Biochemist: The target is a bacterial tail assembly chaperone, or possibly one domain of it.

Target sequence: MTGPVYLTIGGKERKLRYDINAAADMEELMGGKSLLYVLSNPMAAGFSAIRILLWGGLKQAEKGLTLQRVGLMMQEYMESGGSVESLAAKIGDAVRKSKIMGEETTEETVESGDLGNGQ

Starting minibinder sequence: VSDEELEENLKAAKFILKASEEAVKNYFPKKPTLLDIEFEFADKFFRQLYRQLRANRHSREARRLMREFRRVYREFRRLYRRFRRLYRRLRRR

Predicted structure:
Amino acid sequence: MTGPVYLTIGGKERKLRYDINAAADMEELMGGKSLLYVLSNPMAAGFSAIRILLWGGLKQAEKGLTLQRVGLMMQEYMESGGSVESLAAKIGDAVRKSKIMGEETTEETVESGDLGNGQ
Amino acid sequence: VSDEELEENLKAAKFILKASEEAVKNYFPKKPTLLDIEFEFADKFFRQLYRQLRANRHSREARRLMREFRRVYREFRRLYRRFRRLYRRLRRR
Repeated sequence: MTGPVYLTIGGKERKLRYDINAAADMEELMGGKSLLYVLSNPMAAGFSAIRILLWGGLKQAEKGLTLQRVGLMMQEYMESGGSVESLAAKIGDAVRKSKIMGEETTEETVESGDLGNGQ
Repeated sequence: VSDEELEENLKAAKFILKASEEAVKNYFPKKPTLLDIEFEFADKFFRQLYRQLRANRHSREARRLMREFRRVYREFRRLYRRFRRLYRRLRRR
């Protein structure tokens, strides 16, 4: 839809992109925890979750990338003045643009009136 | 999807609501783009749970959980709407 998301990390600008295989791999590593749950507050999910998410987005362009290497990239990124919040924002933006969690073509209404009540 | 899984997902939804409240308090107005992204994924989680609960409405437990879900989601939507109003004001300034 829009162009790829880029992140400067590990000494160069790297493409951050998610596909279905990456989503499946990430959920498996998170013990089956929902990506939607994690993405709704990745800071509360912790460094392990953020590392997995970053790995999943980088590995399409970075063949043979390991979680250990991503951890080192994250360390360097933060030592250079980066923040965990900026990583989380980049990850969320890339996942949103990849549309791997589905796109709402129209807003689906949760029926509050199903119970037959007014306000 | 089992009644146990539905109950666990509702606990997760309650956590998401609390986490969203804290995120607005801690990050607004400094990081509104991060909040907007997080709210979008949170809302998708709630909508997915709603569909699961509806699909299992023959279950007595799922109907009980649906009633609690509607209360929690109403609170979440109020928070999200308030955030969106504040966010629009920031973008206009």

Structural biologist: All structures and outcomes here are a model's predictions, unverified by measurement.

Biochemist: What does A12G/Y27R do to the binder?

Structural biologist: Both positions lie in helix 1, with Ala12 against target Tyr37 and Tyr27 against target Glu85. The mutant ranks better and becomes the parent sequence. Gly12 only grazes Tyr37, Arg27 brushes target Asn41 and Met43, and binder Ala19 loses its packing on Asn41. These lighter contacts don't explain the gain.

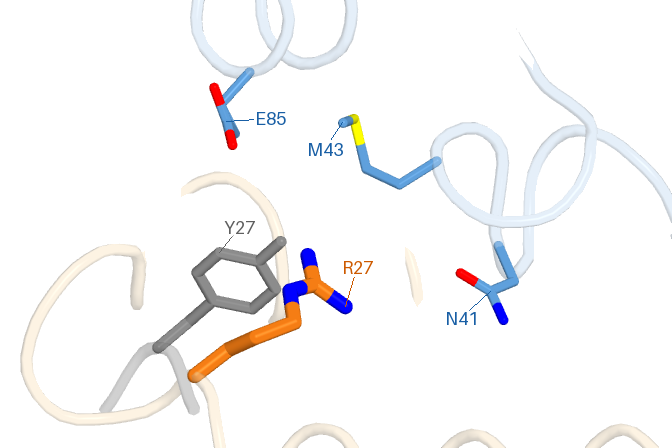
Y27R near target Asn41, Met43 and Glu85, with the old side chain gray, the new one orange and target residues blue. Throughout, dashed lines are the polar contacts of just the one model drawn; the text counts only contacts that most of the models share.

Biochemist: And E40I/K44A, in helix 2?

Structural biologist: Glu40 forms a salt bridge with target Arg96, and Lys44 rests on target Leu36. Predicted affinity is far lower, and the model cannot place the binder reliably. Isoleucine cannot pair with arginine's charge, and alanine probably falls short of Leu36, so either could be responsible.

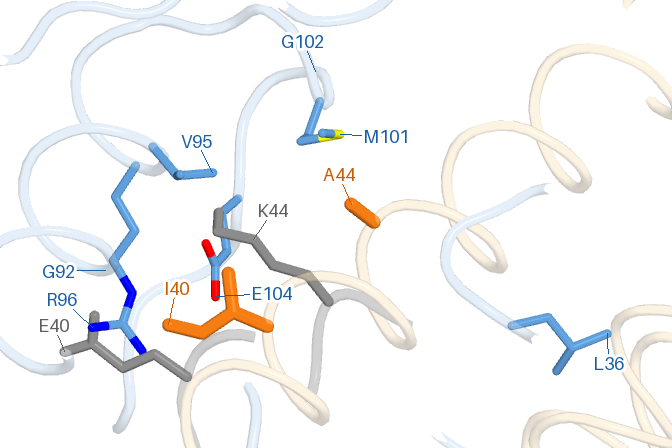
E40I/K44A with target Leu36, Arg96 and Glu104.

Biochemist: What about E38R/K44I?

Structural biologist: Glu38, also in helix 2, lies against target Ser40, Asn41 and Pro42, while Lys44 meets target Leu36. This ranks far worse, with no dependable pose. Arginine reverses the charge and adds bulk, and branched isoleucine may lack the reach of lysine's flexible chain.

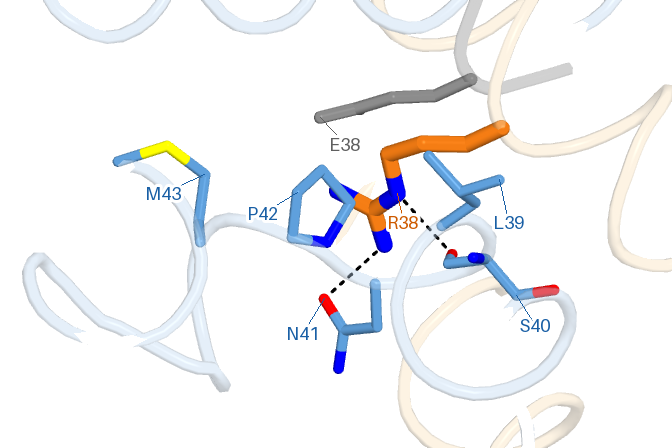
E38R beside target Ser40, Asn41 and Pro42.

Biochemist: How does K18E/K44M/F45Y fare?

Structural biologist: Lys18 in helix 1 has no lasting target contact. Lys44 touches target Leu36, and Phe45 covers target Leu36 and Tyr37. By the model, this mutant is more likely to bind, so all three substitutions carry forward. Met44 and Tyr45 keep those partners, Glu18 stays free, and binder Tyr50 gains packing and a hydrogen bond with target Asp114. Methionine plausibly offers lysine's reach without a charge beside leucine, though its contribution isn't isolated.

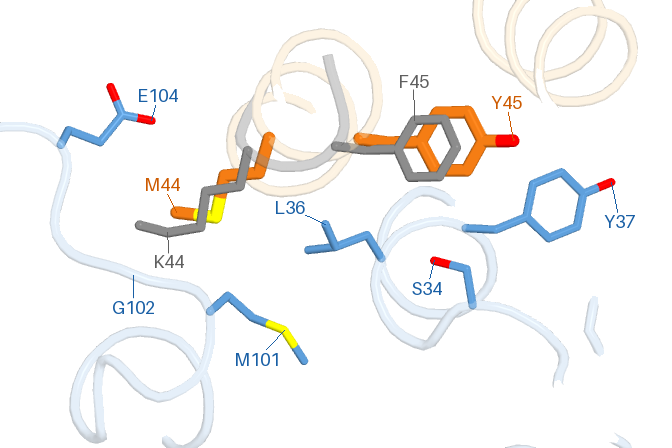
K44M/F45Y with target Leu36 and Tyr37.

Biochemist: Then F15L/F41M/R47H?

Structural biologist: Phe15 in helix 1 leans on target Tyr37. In helix 2, Phe41 nestles among target Leu36, Leu39, Gly92, Val95 and Arg96, and Arg47 skims target Glu108, Val110 and Glu111. The mutant ranks far worse, and its placement is uncertain. Flexible methionine may fill that largely nonpolar pocket less well than a rigid ring, but the other substitutions could also matter.

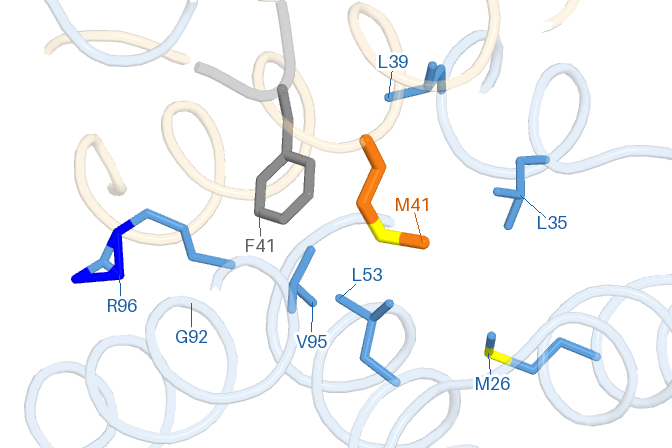
F41M among target Leu39, Gly92, Val95 and Arg96.

Biochemist: What happens with I16L/R81Q?

Structural biologist: Ile16 in helix 1 sits against target Tyr37 and Ser40, whereas Arg81 in helix 3 has no stable partner on the target. Predicted affinity is much lower, and no convincing complex emerges. Leucine is equally greasy but branches differently, so shape may matter at 16, although an indirect effect of Gln81 remains possible.

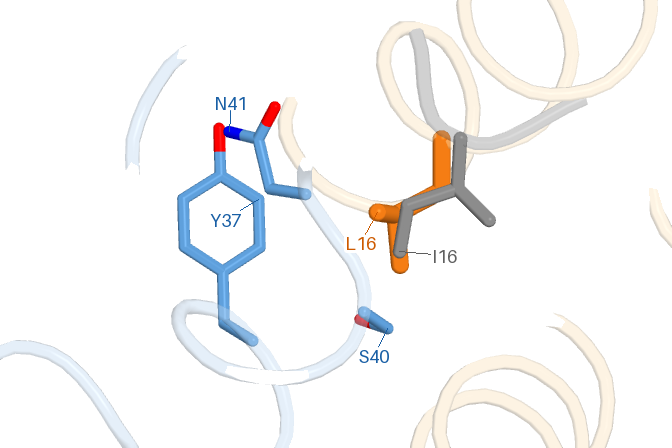
I16L near target Tyr37, Ser40 and Asn41.

Biochemist: And I16H/I37H/F41T?

Structural biologist: Ile16 contacts target Tyr37 and Ser40, Ile37 in helix 2 lies over target Gly92 and Asp93, and Phe41 fills its pocket. The model finds this much less likely to bind and settles on no pose. Three hydrophobic side chains become more polar together, probably undermining the packing.

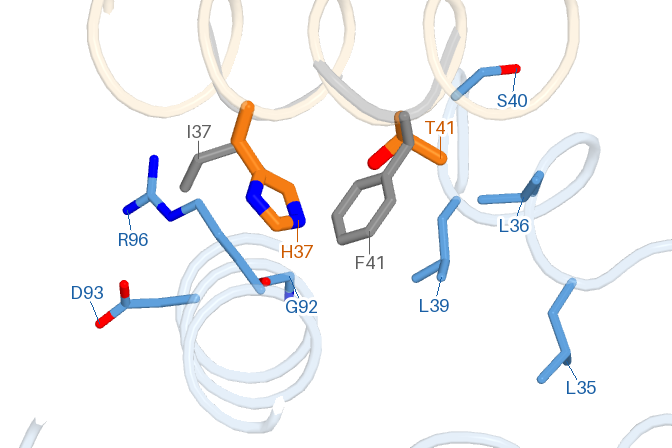
I37H/F41T laid onto the parent's pose, with target Leu36, Leu39, Gly92 and Asp93.

Biochemist: Where does Y45S/R47Q lead?

Structural biologist: Tyr45 covers target Leu36 and Tyr37, and Arg47 lightly touches the stretch around target Val110. It ranks far worse, without a trustworthy pose. Serine keeps a hydroxyl but discards the ring, likely leaving that hydrophobic patch uncovered. The share due to Gln47 is unknown.

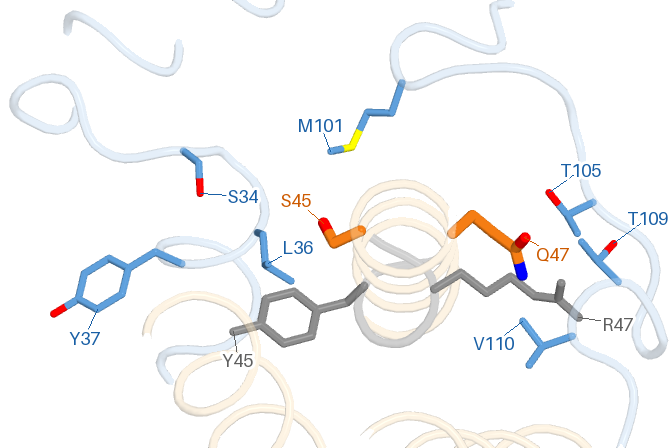
Y45S/R47Q with target Leu36, Tyr37 and Val110.

Biochemist: What of E38D/R74G?

Structural biologist: Glu38 rests on target Ser40 and Pro42, and Arg74 in helix 3 just reaches target Leu115. Predicted affinity is far lower, with the binder's position unresolved. Aspartate keeps the charge but shortens the reach, while glycine may loosen the helix.

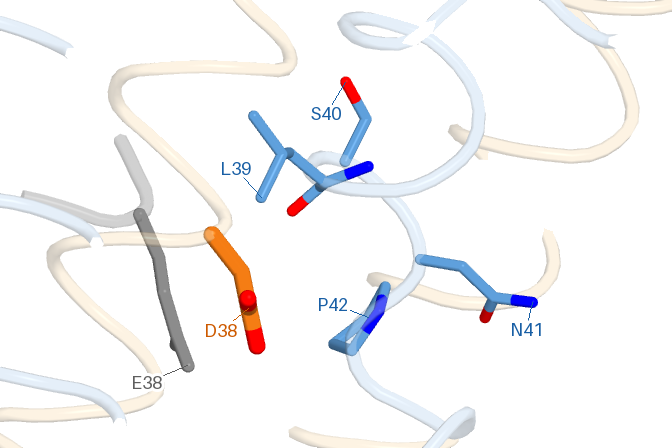
E38D beside target Ser40, Asn41 and Pro42.

Biochemist: And that substitution within F15T/E38D/Y50H?

Structural biologist: Besides Glu38's contacts, Phe15 meets target Tyr37, and Tyr50 in helix 2 packs on target Val110 and Asp114, hydrogen-bonding to the latter. This ranks far worse. Asp38 keeps Pro42 but loses Ser40, Thr15 only brushes Tyr37 and Asn41, and His50 hardly reaches target Glu111. New contacts from binder Ala19 and the Phe41 backbone apparently cannot make up for the smaller side chains.

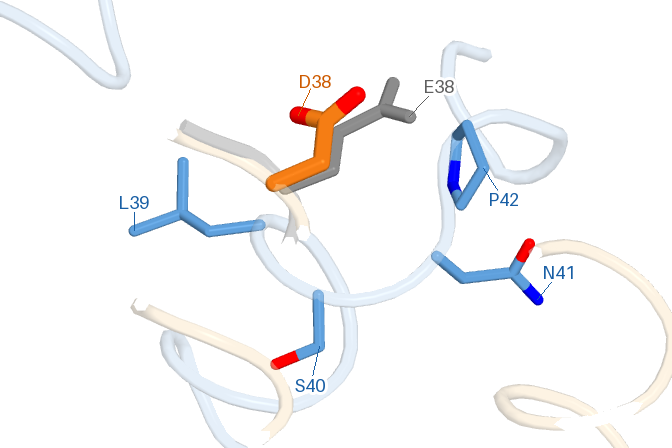
E38D with target Leu39, Ser40 and Pro42.

Biochemist: How about R27I/E38L?

Structural biologist: Arg27 grazes target Asn41, and Glu38 lies on target Ser40 and Pro42. Binding is much less likely by the model, which gives no firm pose. Since Arg27 contributes little contact, I suspect leucine suits this partly polar spot poorly.

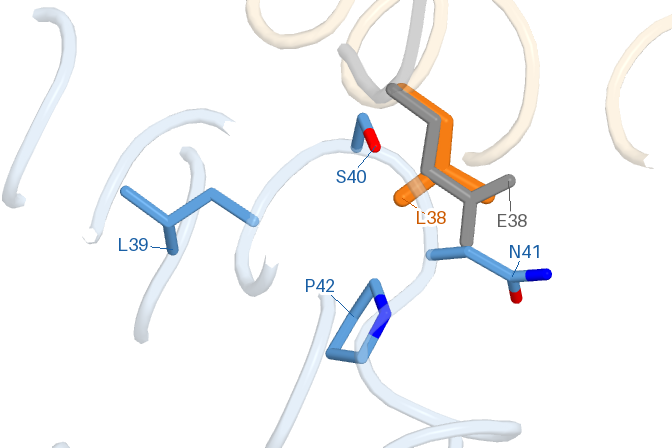
E38L laid onto the parent's pose, by target Ser40, Asn41 and Pro42.

Biochemist: What does R47L/R70T give?

Structural biologist: Arg47 skims target Glu108, Val110 and Glu111, while Arg70 in helix 3 hydrogen-bonds to the backbone of target Asp114. The mutant ranks far worse and cannot be placed with confidence. Both positive charges disappear beside an acidic stretch, and threonine is probably too short for that hydrogen bond.

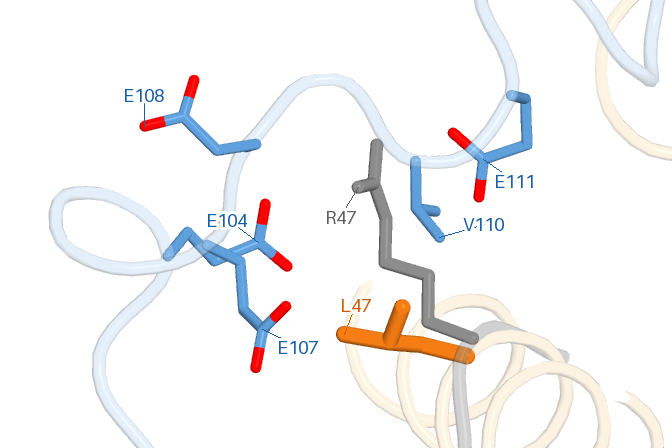
R47L laid onto the parent's pose, near target Glu108, Val110 and Glu111.

Biochemist: And A19N/K31F?

Structural biologist: Ala19 in helix 1 barely meets target Asn41. Lys31, in the following loop, packs on target Glu85 and forms a salt bridge with it. Predicted affinity is higher, making this the parent sequence. Asn19 still only brushes Asn41, and Phe31 lies against Glu85, so the salt bridge seems dispensable. Binder Phe69 gains target Val110, while binder Tyr50 and Tyr73 lose packing on target Asp114 and Leu115, respectively. That exchange doesn't clearly explain the improvement.

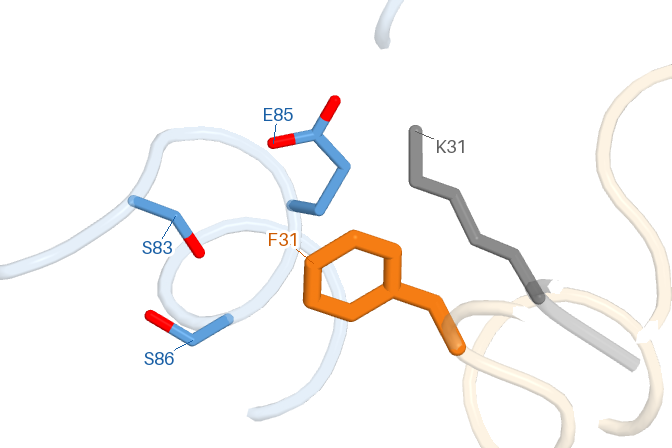
K31F beside target Ser83, Glu85 and Ser86.

Biochemist: What about L34Y/R51I, both in helix 2?

Structural biologist: Leu34 sits on target Glu85, Ala88 and Ala89, and Arg51 has no persistent target contact. This one ranks far worse. Tyr34 loses Ala88, and Ile51 stays unengaged. Binder Phe69 leaves target Val110, though binder Tyr73 regains target Leu115. Tyrosine may be too bulky for this close approach between helices.

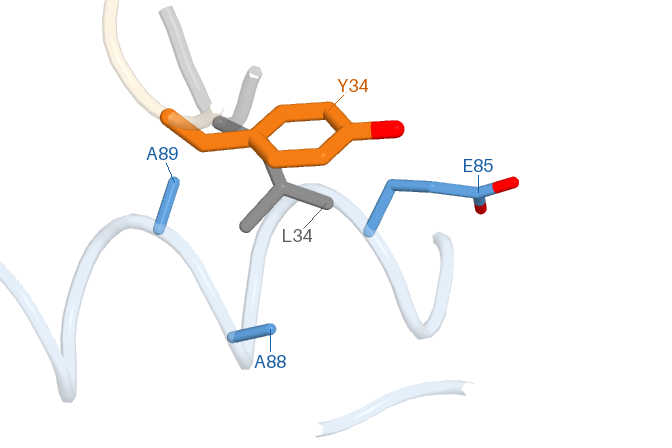
L34Y against target Glu85, Ala88 and Ala89.

Biochemist: Then F41W/R51K/R70N?

Structural biologist: Phe41 occupies its pocket and Arg51 is free. Arg70 now bonds to the backbone of target Glu111, pairs with target Asp114 and packs on target Leu115. Predicted affinity is far lower, and the pose shifts. Trp41 keeps target Leu36 and Leu39 and reaches Leu53, but loses Gly92, Val95 and Arg96. Lys51 remains free, and Asn70 merely brushes Leu115. The larger ring may displace helix 2 just as helix 3 loses an anchor.

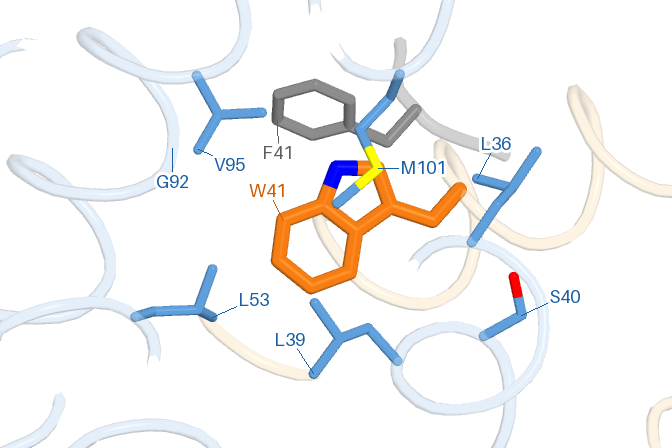
F41W among target Leu36, Leu39, Leu53 and Val95.

Biochemist: How does R47M/R51A compare?

Structural biologist: In this parent, Arg47 rests on target Thr105, and Arg51 still has no steady partner. The ranking is about the same, so the parent sequence stays. Met47 grazes target Leu115, and Ala51 makes no lasting contact. Neither arginine seems essential, which suggests that the earlier losses involving these positions owe much to the accompanying substitutions.

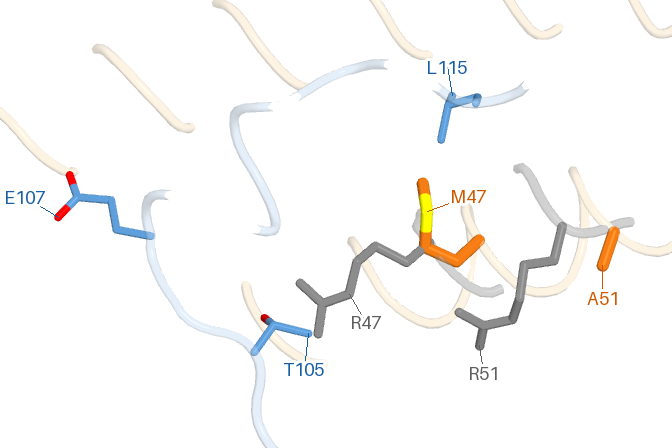
R47M/R51A with target Thr105, Glu107 and Leu115.

Biochemist: And F31H/L34A/Q48R?

Structural biologist: Phe31 touches target Glu85, Leu34 spans target Glu85, Ala88 and Ala89, and Gln48 in helix 2 just reaches target Leu36. Predicted affinity is essentially unchanged, and the substitutions aren't kept. His31 holds Glu85, Ala34 retains only Ala89, Arg48 packs on Leu36, and binder Arg54 gains a salt bridge with target Glu108. Position 34 may tolerate shrinking better than growing, or the gains may offset a loss.

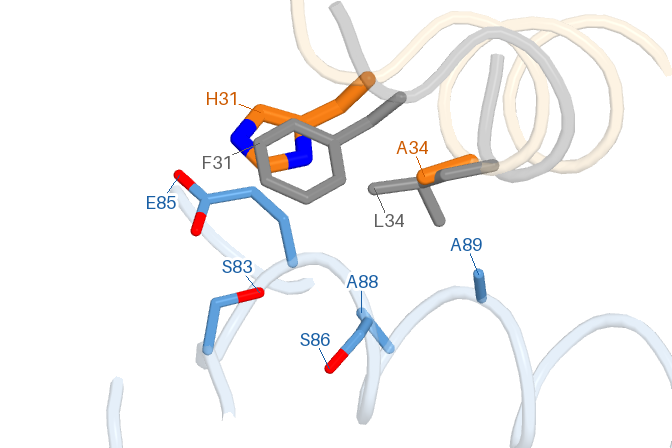
F31H/L34A with target Glu85, Ala88 and Ala89.

Biochemist: What comes of E18K/E38Q/Y45F?

Structural biologist: Glu18 has no regular target contact, Glu38 lies along target Ser40, Asn41 and Pro42, and Tyr45 covers target Leu36 and Tyr37. By the model, it is much less likely to bind. Lys18 stays free and Phe45 keeps both partners, but Gln38 holds only Pro42. The pose shifts, with helix 1 gaining contacts at target Asn41 and Pro42 while binder Leu34 and Ile37 lose some of theirs. Lys18 and Phe45 both occur in earlier parents, so I suspect Gln38, though nothing isolates it.

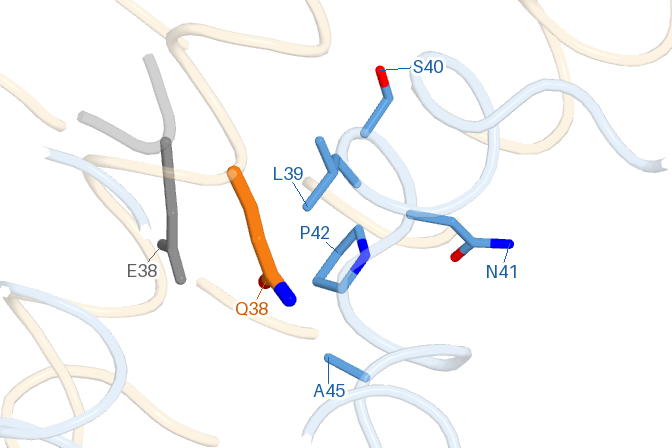
E38Q beside target Ser40, Asn41 and Pro42.

Biochemist: Which design is best overall, and what does this target want?

Structural biologist: The best carries A12G/K18E/A19N/Y27R/K31F/K44M/F45Y. It ranks far better than the start, with a confidently predicted interface.

Final sequence: VSDEELEENLKGAKFILENSEEAVKNRFPKFPTLLDIEFEFADMYFRQLYRQLRANRHSREARRLMREFRRVYREFRRLYRRFRRLYRRLRRR

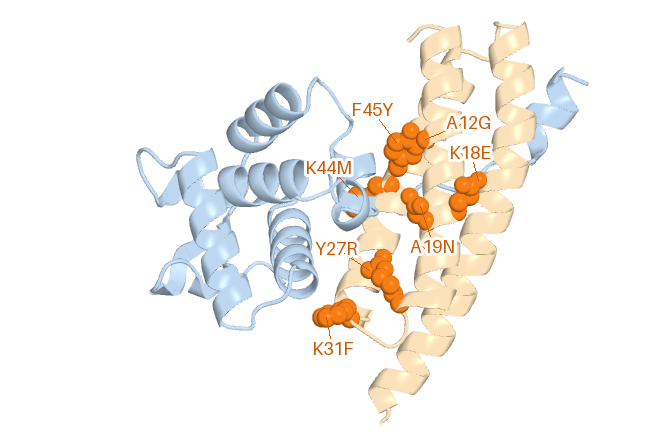
The final complex, with the target pale blue, the binder pale orange and side chains that differ from the start as orange spheres.

The predictions favor a hydrophobic core on binder helix 2. It has phenylalanine at 41 in the pocket around target Leu39 and Val95, isoleucine at 37 over target Gly92, a long, unbranched side chain such as methionine at 44 on target Leu36, and an aromatic ring at 45 on target Leu36 and Tyr37. Binder Ile16 extends that packing, and position 34 appears to suit leucine or something smaller.

Around the core, they favor binder Glu38 against target Ser40 to Pro42, binder Glu40 paired with target Arg96, and binder Arg70 reaching target Glu111 and Asp114. Binder Tyr50, Phe69 and Tyr73 gather on target Val110, while positions 31, 47 and 51 look more permissive.

The model argues against replacing Glu38, even conservatively, resizing Phe41, enlarging Leu34, shortening Arg70, or giving up Phe15, Ile16 or the ring at 45. Because the substitutions always come in groups, each of these preferences remains an inference.